# Fitting a minibinder to an S-protein homolog

The target, an S-protein homolog from the IRL clade, presents a patch of strands and loops together with a short helix near its C-terminus. An 87-residue minibinder covers this surface, laying its first helix across the strands while its third helix reaches both the loops and the target's helix. The structures and binding effects described here may be plausible, but all are computed rather than measured.

Target sequence: VKETKSLFLPKLTVHVTNNLTGGLQLGVDCKDKNTDFGFRALHTGESYDFTFRPRPFIRRSLYFCSFSWITGFHHFDIYVETRDQDDCEKHCNWVVKESGPCKIKAGSIECFHWNPEVVSGDGQLSHTLNV

Starting binder: NKSSFKQEMEFYLAQLKRLLKQAEENGDEKLVKKVKELIKQLEKMLASGTKKNEIVNITFSDGTTLTVSAKKFLDLLQKFFSKVRSR

Predicted complex (target, then binder):
Amino acid sequence: VKETKSLFLPKLTVHVTNNLTGGLQLGVDCKDKNTDFGFRALHTGESYDFTFRPRPFIRRSLYFCSFSWITGFHHFDIYVETRDQDDCEKHCNWVVKESGPCKIKAGSIECFHWNPEVVSGDGQLSHTLNV
Amino acid sequence: NKSSFKQEMEFYLAQLKRLLKQAEENGDEKLVKKVKELIKQLEKMLASGTKKNEIVNITFSDGTTLTVSAKKFLDLLQKFFSKVRSR
Repeated sequence: VKETKSLFLPKLTVHVTNNLTGGLQLGVDCKDKNTDFGFRALHTGESYDFTFRPRPFIRRSLYFCSFSWITGFHHFDIYVETRDQDDCEKHCNWVVKESGPCKIKAGSIECFHWNPEVVSGDGQLSHTLNV
Repeated sequence: NKSSFKQEMEFYLAQLKRLLKQAEENGDEKLVKKVKELIKQLEKMLASGTKKNEIVNITFSDGTTLTVSAKKFLDLLQKFFSKVRSR
């Protein structure tokens, strides 16, 4: 039973490290369609991870996060089954810089741009909090 | 208790305090006043153990009022930082 379960459903861990400069804290908030992992604050060099069972056949895995610091707010799809399954057998290791997240692979580092921002329509809210 | 919402409130409080220090160094008195009000509100929420779906009623010193969920208030803080940054 235990043997069968480990052969059938291998777990994958996404690992995210704060590599921002200037001692900035990184806020990370990750989820997929069904699961909300909640907000985490990371000091410089600290890491956050989450684990799931990838779905390669039906309803392929997609996890997306928001990333916050005092001078930035961005989104990135931290795990996309079609993009990441071959690079990330059991572990998908990311370091986050201001310019974007970088995937740490055996023998290489691949850096990505943040997702494009969606224009906010909250003009009244901006007025309320604006200086 | 390891509430993610409490961590989120503490994160924004730390960011506001960092912004306050910068605003004071720059002599931006209008921003200093606004940031101090936001800090006071967030400290009140932390002291009260405010839950993310709880409605908060905020009256600012200029008479402006805001009635939103605690989570929406934090989302507004993120937009506030974006506006201050783009100035």

Each round mutates the parent sequence, meaning the best design so far. Residues belong to the binder unless identified as the target's.

## E8→V and L76→M

What happens when E8→V in helix 1 joins L76→M in helix 3? The pair is predicted to diminish binding sharply and is dropped. In the parent sequence, E8 rests on target F39 near the like-charged target D29, while L76 meets target L125 and L129. Valine removes a possible repulsion, but the variant cannot be placed reliably on the target, so neither mutation can be singled out.

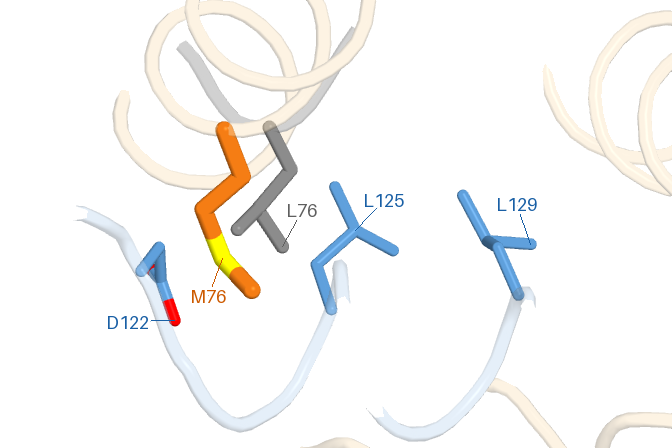
L76→M, with the old side chain gray, the new one orange, and target D122, L125 and L129 blue. Only one of the repeated predictions is pictured each time, with dashes for its possible hydrogen bonds; the text goes by what most predictions agree on, which may be fewer bonds.

## E29→K and K79→R

Do E29→K in helix 2 and K79→R in helix 3 make a difference? Predicted binding is about the same, and the parent sequence stays. Binder position 29 has no lasting contact either way. K79 forms a hydrogen bond with target S120 and a salt bridge with target D122, whereas arginine leans on target S126. L66 also leaves target T128. The lysine's polar contacts appear replaceable here.

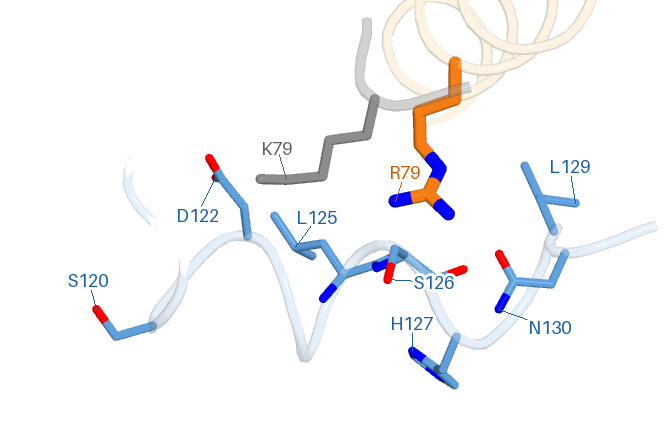
K79→R beside target S120, D122 and S126.

## Y12→F and F81→H

How do two ring swaps, Y12→F in helix 1 and F81→H in helix 3, fare? They are predicted to destabilize the complex and are set aside. Y12 only grazes target S68, while F81 lies against target I70. A more polar histidine may suit that isoleucine poorly, but the variant has no dependable placement to support the idea.

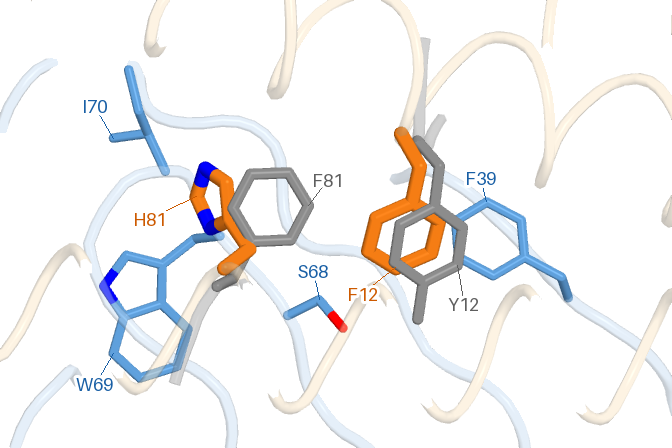
Y12→F and F81→H with target F39, S68, W69 and I70.

## Q78→M

What does Q78→M in helix 3 do alone? It is predicted to diminish binding greatly, so glutamine stays. Q78 sits against target F73, and with methionine the binding arrangement becomes uncertain. Although methionine often suits an aromatic neighbor, the glutamine's shape or polar amide may supply something it cannot.

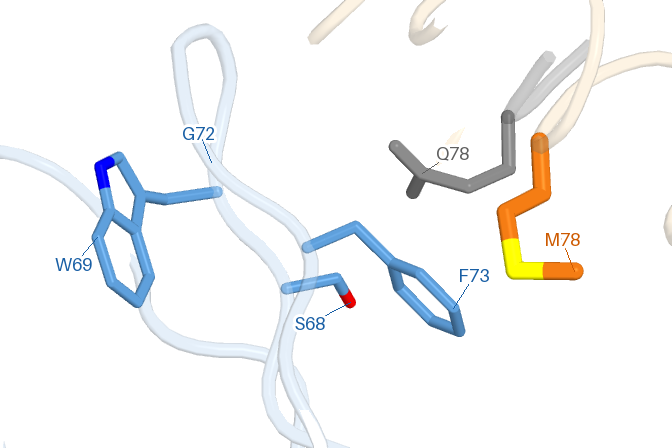
Q78→M near target S68, W69, G72 and F73.

## L66→I and R87→Q

Does the complex respond to L66→I in strand 2 with R87→Q at the binder's tail? Its predicted stability hardly moves, and neither is kept. L66 rests on target T128, while isoleucine just brushes target L125 and T128. Position 87 makes no persistent contact before or after.

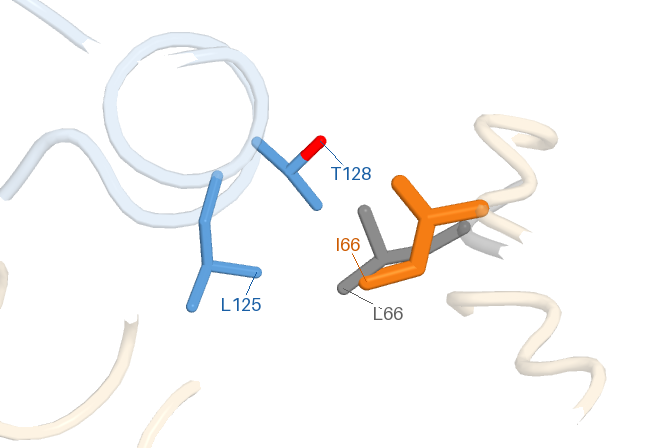
L66→I beside target L125 and T128.

## E8→K

What comes of reversing a charge with E8→K? The mutation is predicted to leave binding essentially unchanged and is not adopted. Lysine keeps the contact with target F39 and removes the like-charge pairing with target D29, but forms no salt bridge. That apparent repulsion may therefore cost little.

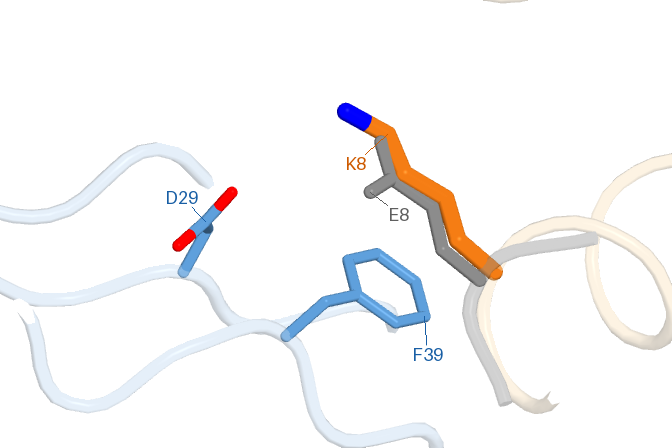
E8→K with target D29 and F39.

## R85→A

What if R85→A trims a long side chain near the end of helix 3? This is predicted to boost binding, and A85 enters the parent sequence. Arginine touches target T71 and forms a hydrogen bond to its backbone, while alanine keeps only the touch. The bond may not repay the cost of restraining a flexible, charged side chain, and alanine also favors helix formation.

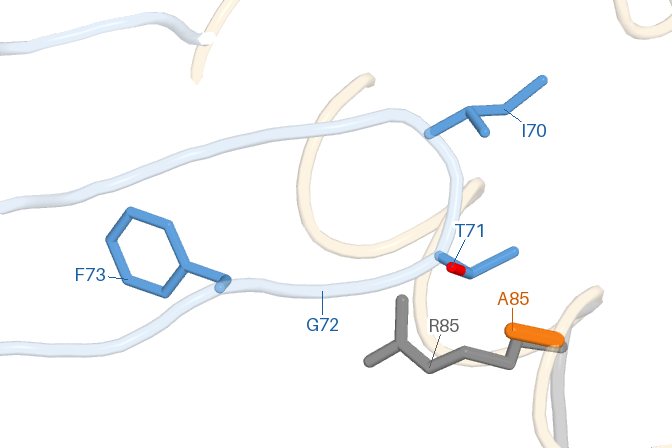
R85→A near target I70, T71, G72 and F73.

## L66→I

How does L66→I behave alone in this parent sequence? Predicted binding holds level, so leucine remains. Both isomers contact target T128. Elsewhere, L76 gains target L129 and K83 loses target S126. Position 66 seems to tolerate either branching pattern.

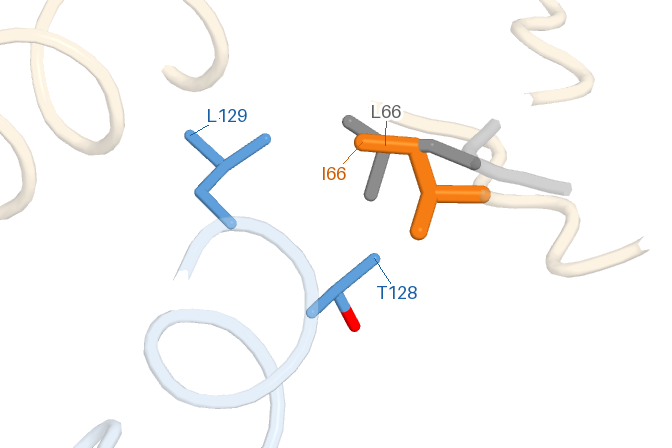
L66→I beside target T128 and L129.

## F80→W and F81→W

What follows when F80→W and F81→W enlarge neighboring rings on helix 3? Together they are predicted to destabilize the complex severely and are rejected. F80 reaches target L129 and V131, but W80 retains only the leucine. W81 stays on target I70 and adds a hydrogen bond to its backbone.

Salt bridges appear from K52 to target D36 and from K71 to target D29. However, F11, R18 and K83 lose target A41, L24 and S126, respectively. The bulkier rings plausibly shift the binder into a poorer fit that the new polar contacts cannot offset.

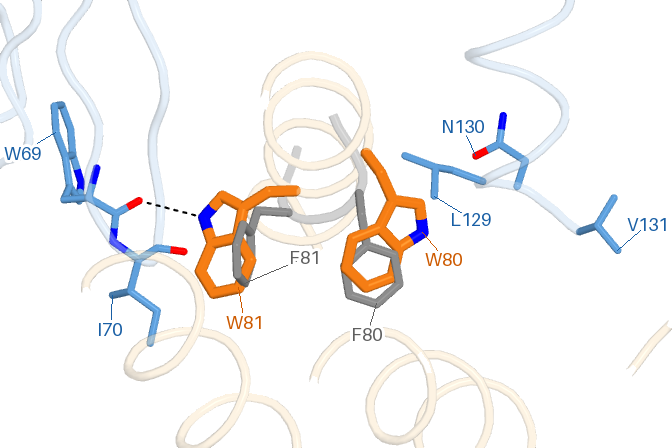
F80→W and F81→W among target W69, I70, L129 and V131.

## K34→R and Q78→H

Where does K34→R in helix 2 lead when paired with Q78→H? The combination is predicted to diminish binding substantially, and the parent sequence stands. K34 lies against target L129 and forms a hydrogen bond to its backbone. Arginine bonds to the backbones of target T128 and L129 and touches target V131, while H78 keeps the contact with target F73.

K30 also gains target V131 as F80 loses it, and L76 and K79 replace K83 at target S126. Disturbed packing around F80 could be responsible, as could removing Q78, given the methionine result.

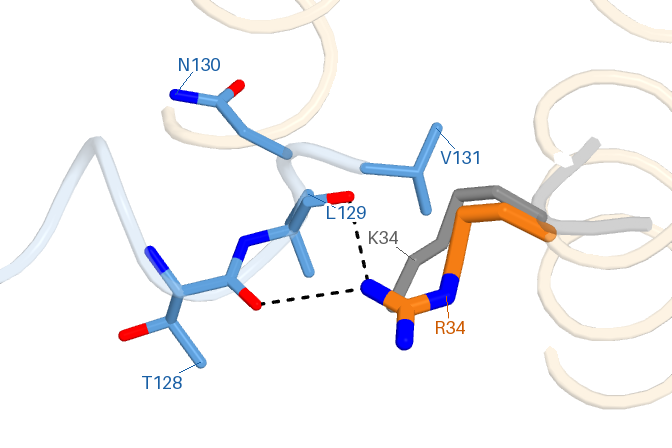
K34→R with target T128, L129, N130 and V131.

## S4→L and F11→I

How does helix 1 take S4→L and F11→I? These mutations are predicted to destabilize the complex greatly and are discarded. In the parent sequence, S4 forms a hydrogen bond to the backbone of target F39, and F11 spreads over target Q25, L26, G27, F39, A41 and S68. The variant yields no trustworthy bound structure. Isoleucine probably cannot cover this patch as a flat ring does, though losing the serine may also matter.

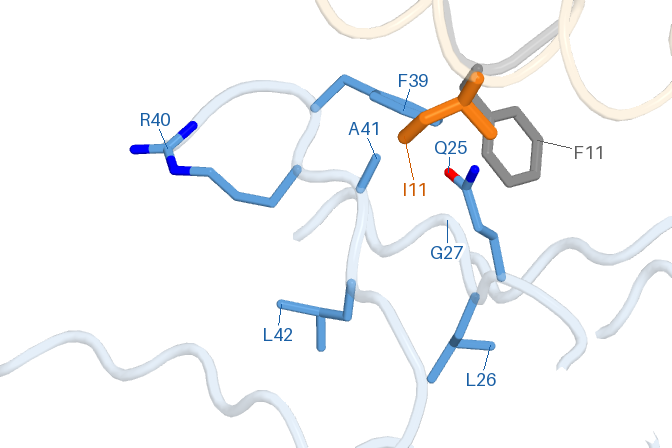
F11→I laid onto the earlier design's pose, near target Q25, G27, F39 and A41.

## Q15→L and F81→I

What is the effect of Q15→L in helix 1 alongside F81→I? The pair is predicted to stabilize the complex, and both are carried forward. Each position contacts target I70 before and after. A85 moves from target T71 to I70, while R18 loses target L24 and K83 loses target S126. Aliphatic side chains may enclose the target's isoleucine more snugly, although the credit cannot be divided between the mutations.

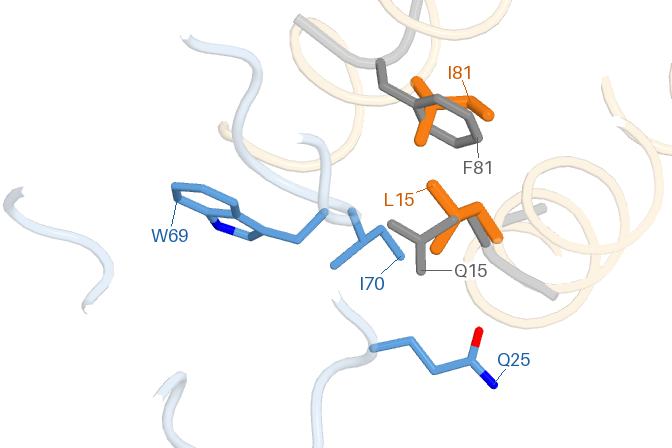
Q15→L and F81→I with target Q25, W69 and I70.

## L19→Y

Does L19→Y, a turn farther along helix 1, matter? It is predicted to diminish binding steeply, so leucine is retained. Either residue only skims target I70. S4 gains packing against target F39 and K71 a salt bridge to target D29, while A85 loses target I70. These contacts do not explain so large an effect.

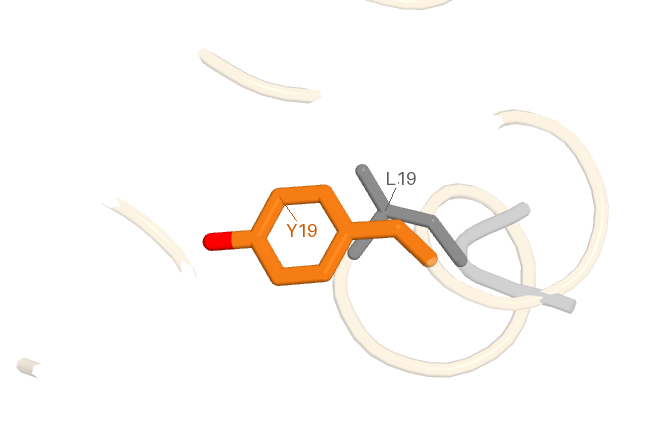
L19→Y, with no target residue close enough to be drawn.

## Q7→L and K71→R

What do Q7→L in helix 1 and K71→R in helix 3 bring? They are predicted to boost binding and join the parent sequence. Q7 lightly touches target F39, R40 and A41, whereas leucine brushes only target F39. K71 grazes target D29, and arginine has no regular partner. Meanwhile, R18 regains target L24 and K79 forms a hydrogen bond with target S120. The benefit may thus be indirect, and either mutation could supply it.

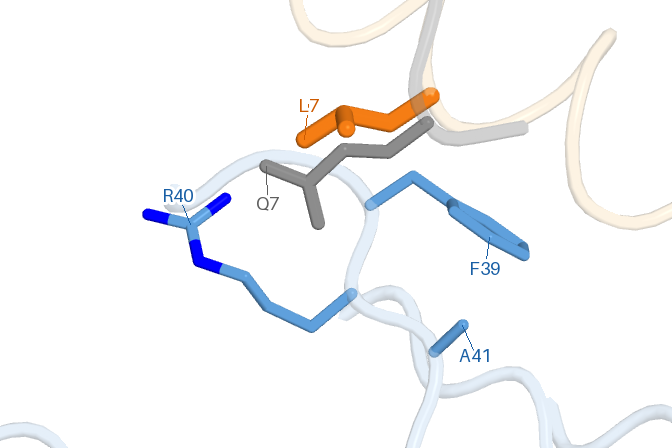
Q7→L near target F39, R40 and A41.

## F11→Q and S86→Y

How does the design fare with F11→Q and, at the end of helix 3, S86→Y? This pairing is predicted to destabilize the complex drastically and is not kept. It removes both the ring covering the target's strands and the serine that bonds to the backbone of target T71. No reliable docking emerges. As with F11→I, loss of the ring is a likely cause but is not isolated.

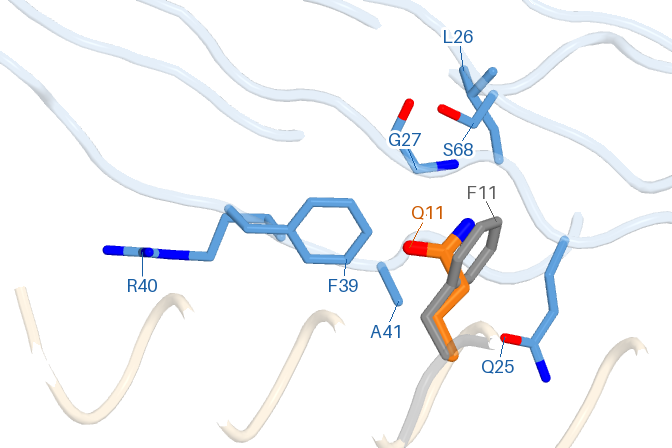
F11→Q laid onto the earlier design's pose, near target Q25, G27, F39, A41 and S68.

## E8→K and K79→R

What happens when E8→K and K79→R come together? They are predicted to diminish binding, leaving the parent sequence in place. K8 keeps target F39 and now forms a salt bridge with target D29. R79 trades the hydrogen bond to target S120 for packing against target F73 and S120 and a salt bridge to target E117.

Q78 gains hydrogen bonds to the backbones of target W69 and G72, S82 meets target G72, and R18 loses target L24. The contacts offer no clear explanation, though exposed salt bridges often return little because their charges must shed water.

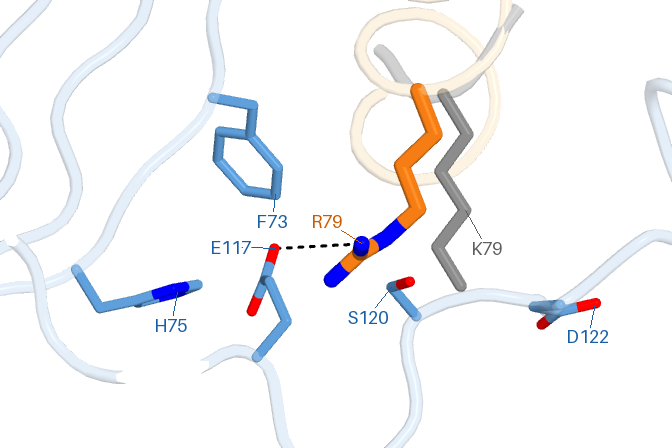
K79→R among target F73, E117, S120 and D122.

## L15→E and L19→Y

What results from combining L15→E with L19→Y? The two are predicted to diminish binding heavily, and both leucines stay. L15 presses on target I70 and L19 lies at its edge, but the variant's position on the target is unresolved. A charge beside that isoleucine is probably unfavorable, yet L19→Y is already costly alone, so glutamate's share is unknown.

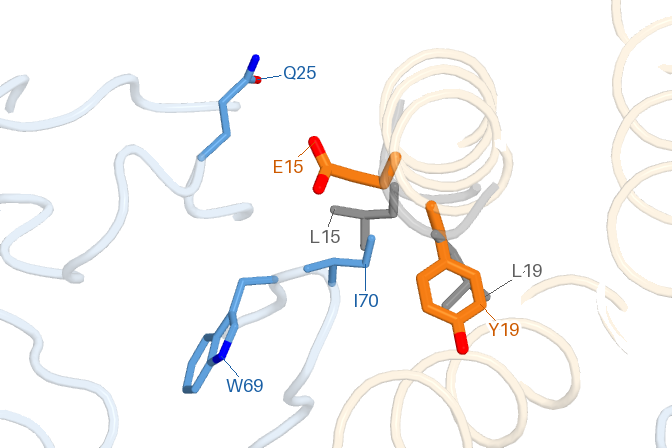
L15→E and L19→Y with target Q25, W69 and I70.

## What this target wants from a binder

The best design carries Q7→L, Q15→L, K71→R, F81→I and R85→A, which together are predicted to boost binding greatly over the start.

Final binder: NKSSFKLEMEFYLALLKRLLKQAEENGDEKLVKKVKELIKQLEKMLASGTKKNEIVNITFSDGTTLTVSARKFLDLLQKFISKVASR

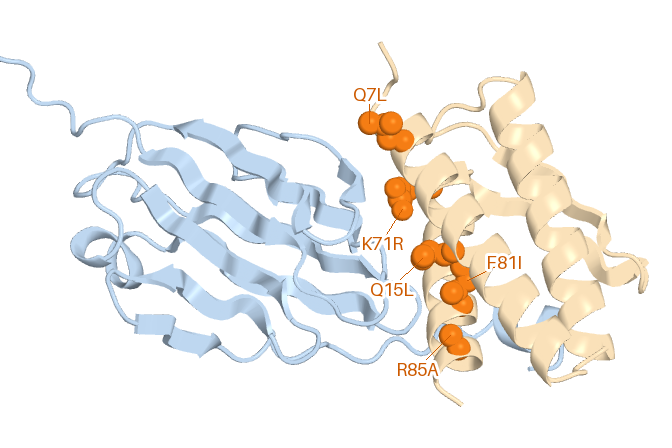
The final complex, with the target pale blue, the binder pale orange, and side chains that differ from the start as orange spheres.

The predictions favor a binder that packs closely at three places. On the target's strands, the flat ring of F11 covers the area around target G27 and F39. Around target I70, the preferred set is aliphatic L15 and I81 with a small A85, bordered by R18. Toward the target's C-terminus, hydrophobic L38, F60, L76 and F80 collectively cover target L125, L129 and V131.

Selected polar residues complete the modelled interface. Glutamine is favored at position 78 against target F73, and S4, K79 and S86 supply hydrogen bonds whose individual worth is untested. L7 and R71 are favored as a pair at the rim, while position 66 accepts leucine or isoleucine.

The predictions argue against tyrosine at 19 and methionine at 78. With less certainty, because the mutations come in pairs, they also discourage replacing F11, placing a charge at 15, or putting tryptophans at 80 and 81. Extra salt bridges and hydrogen bonds are a poor guide to predicted binding on this surface, where well-sized nonpolar side chains appear to count for more.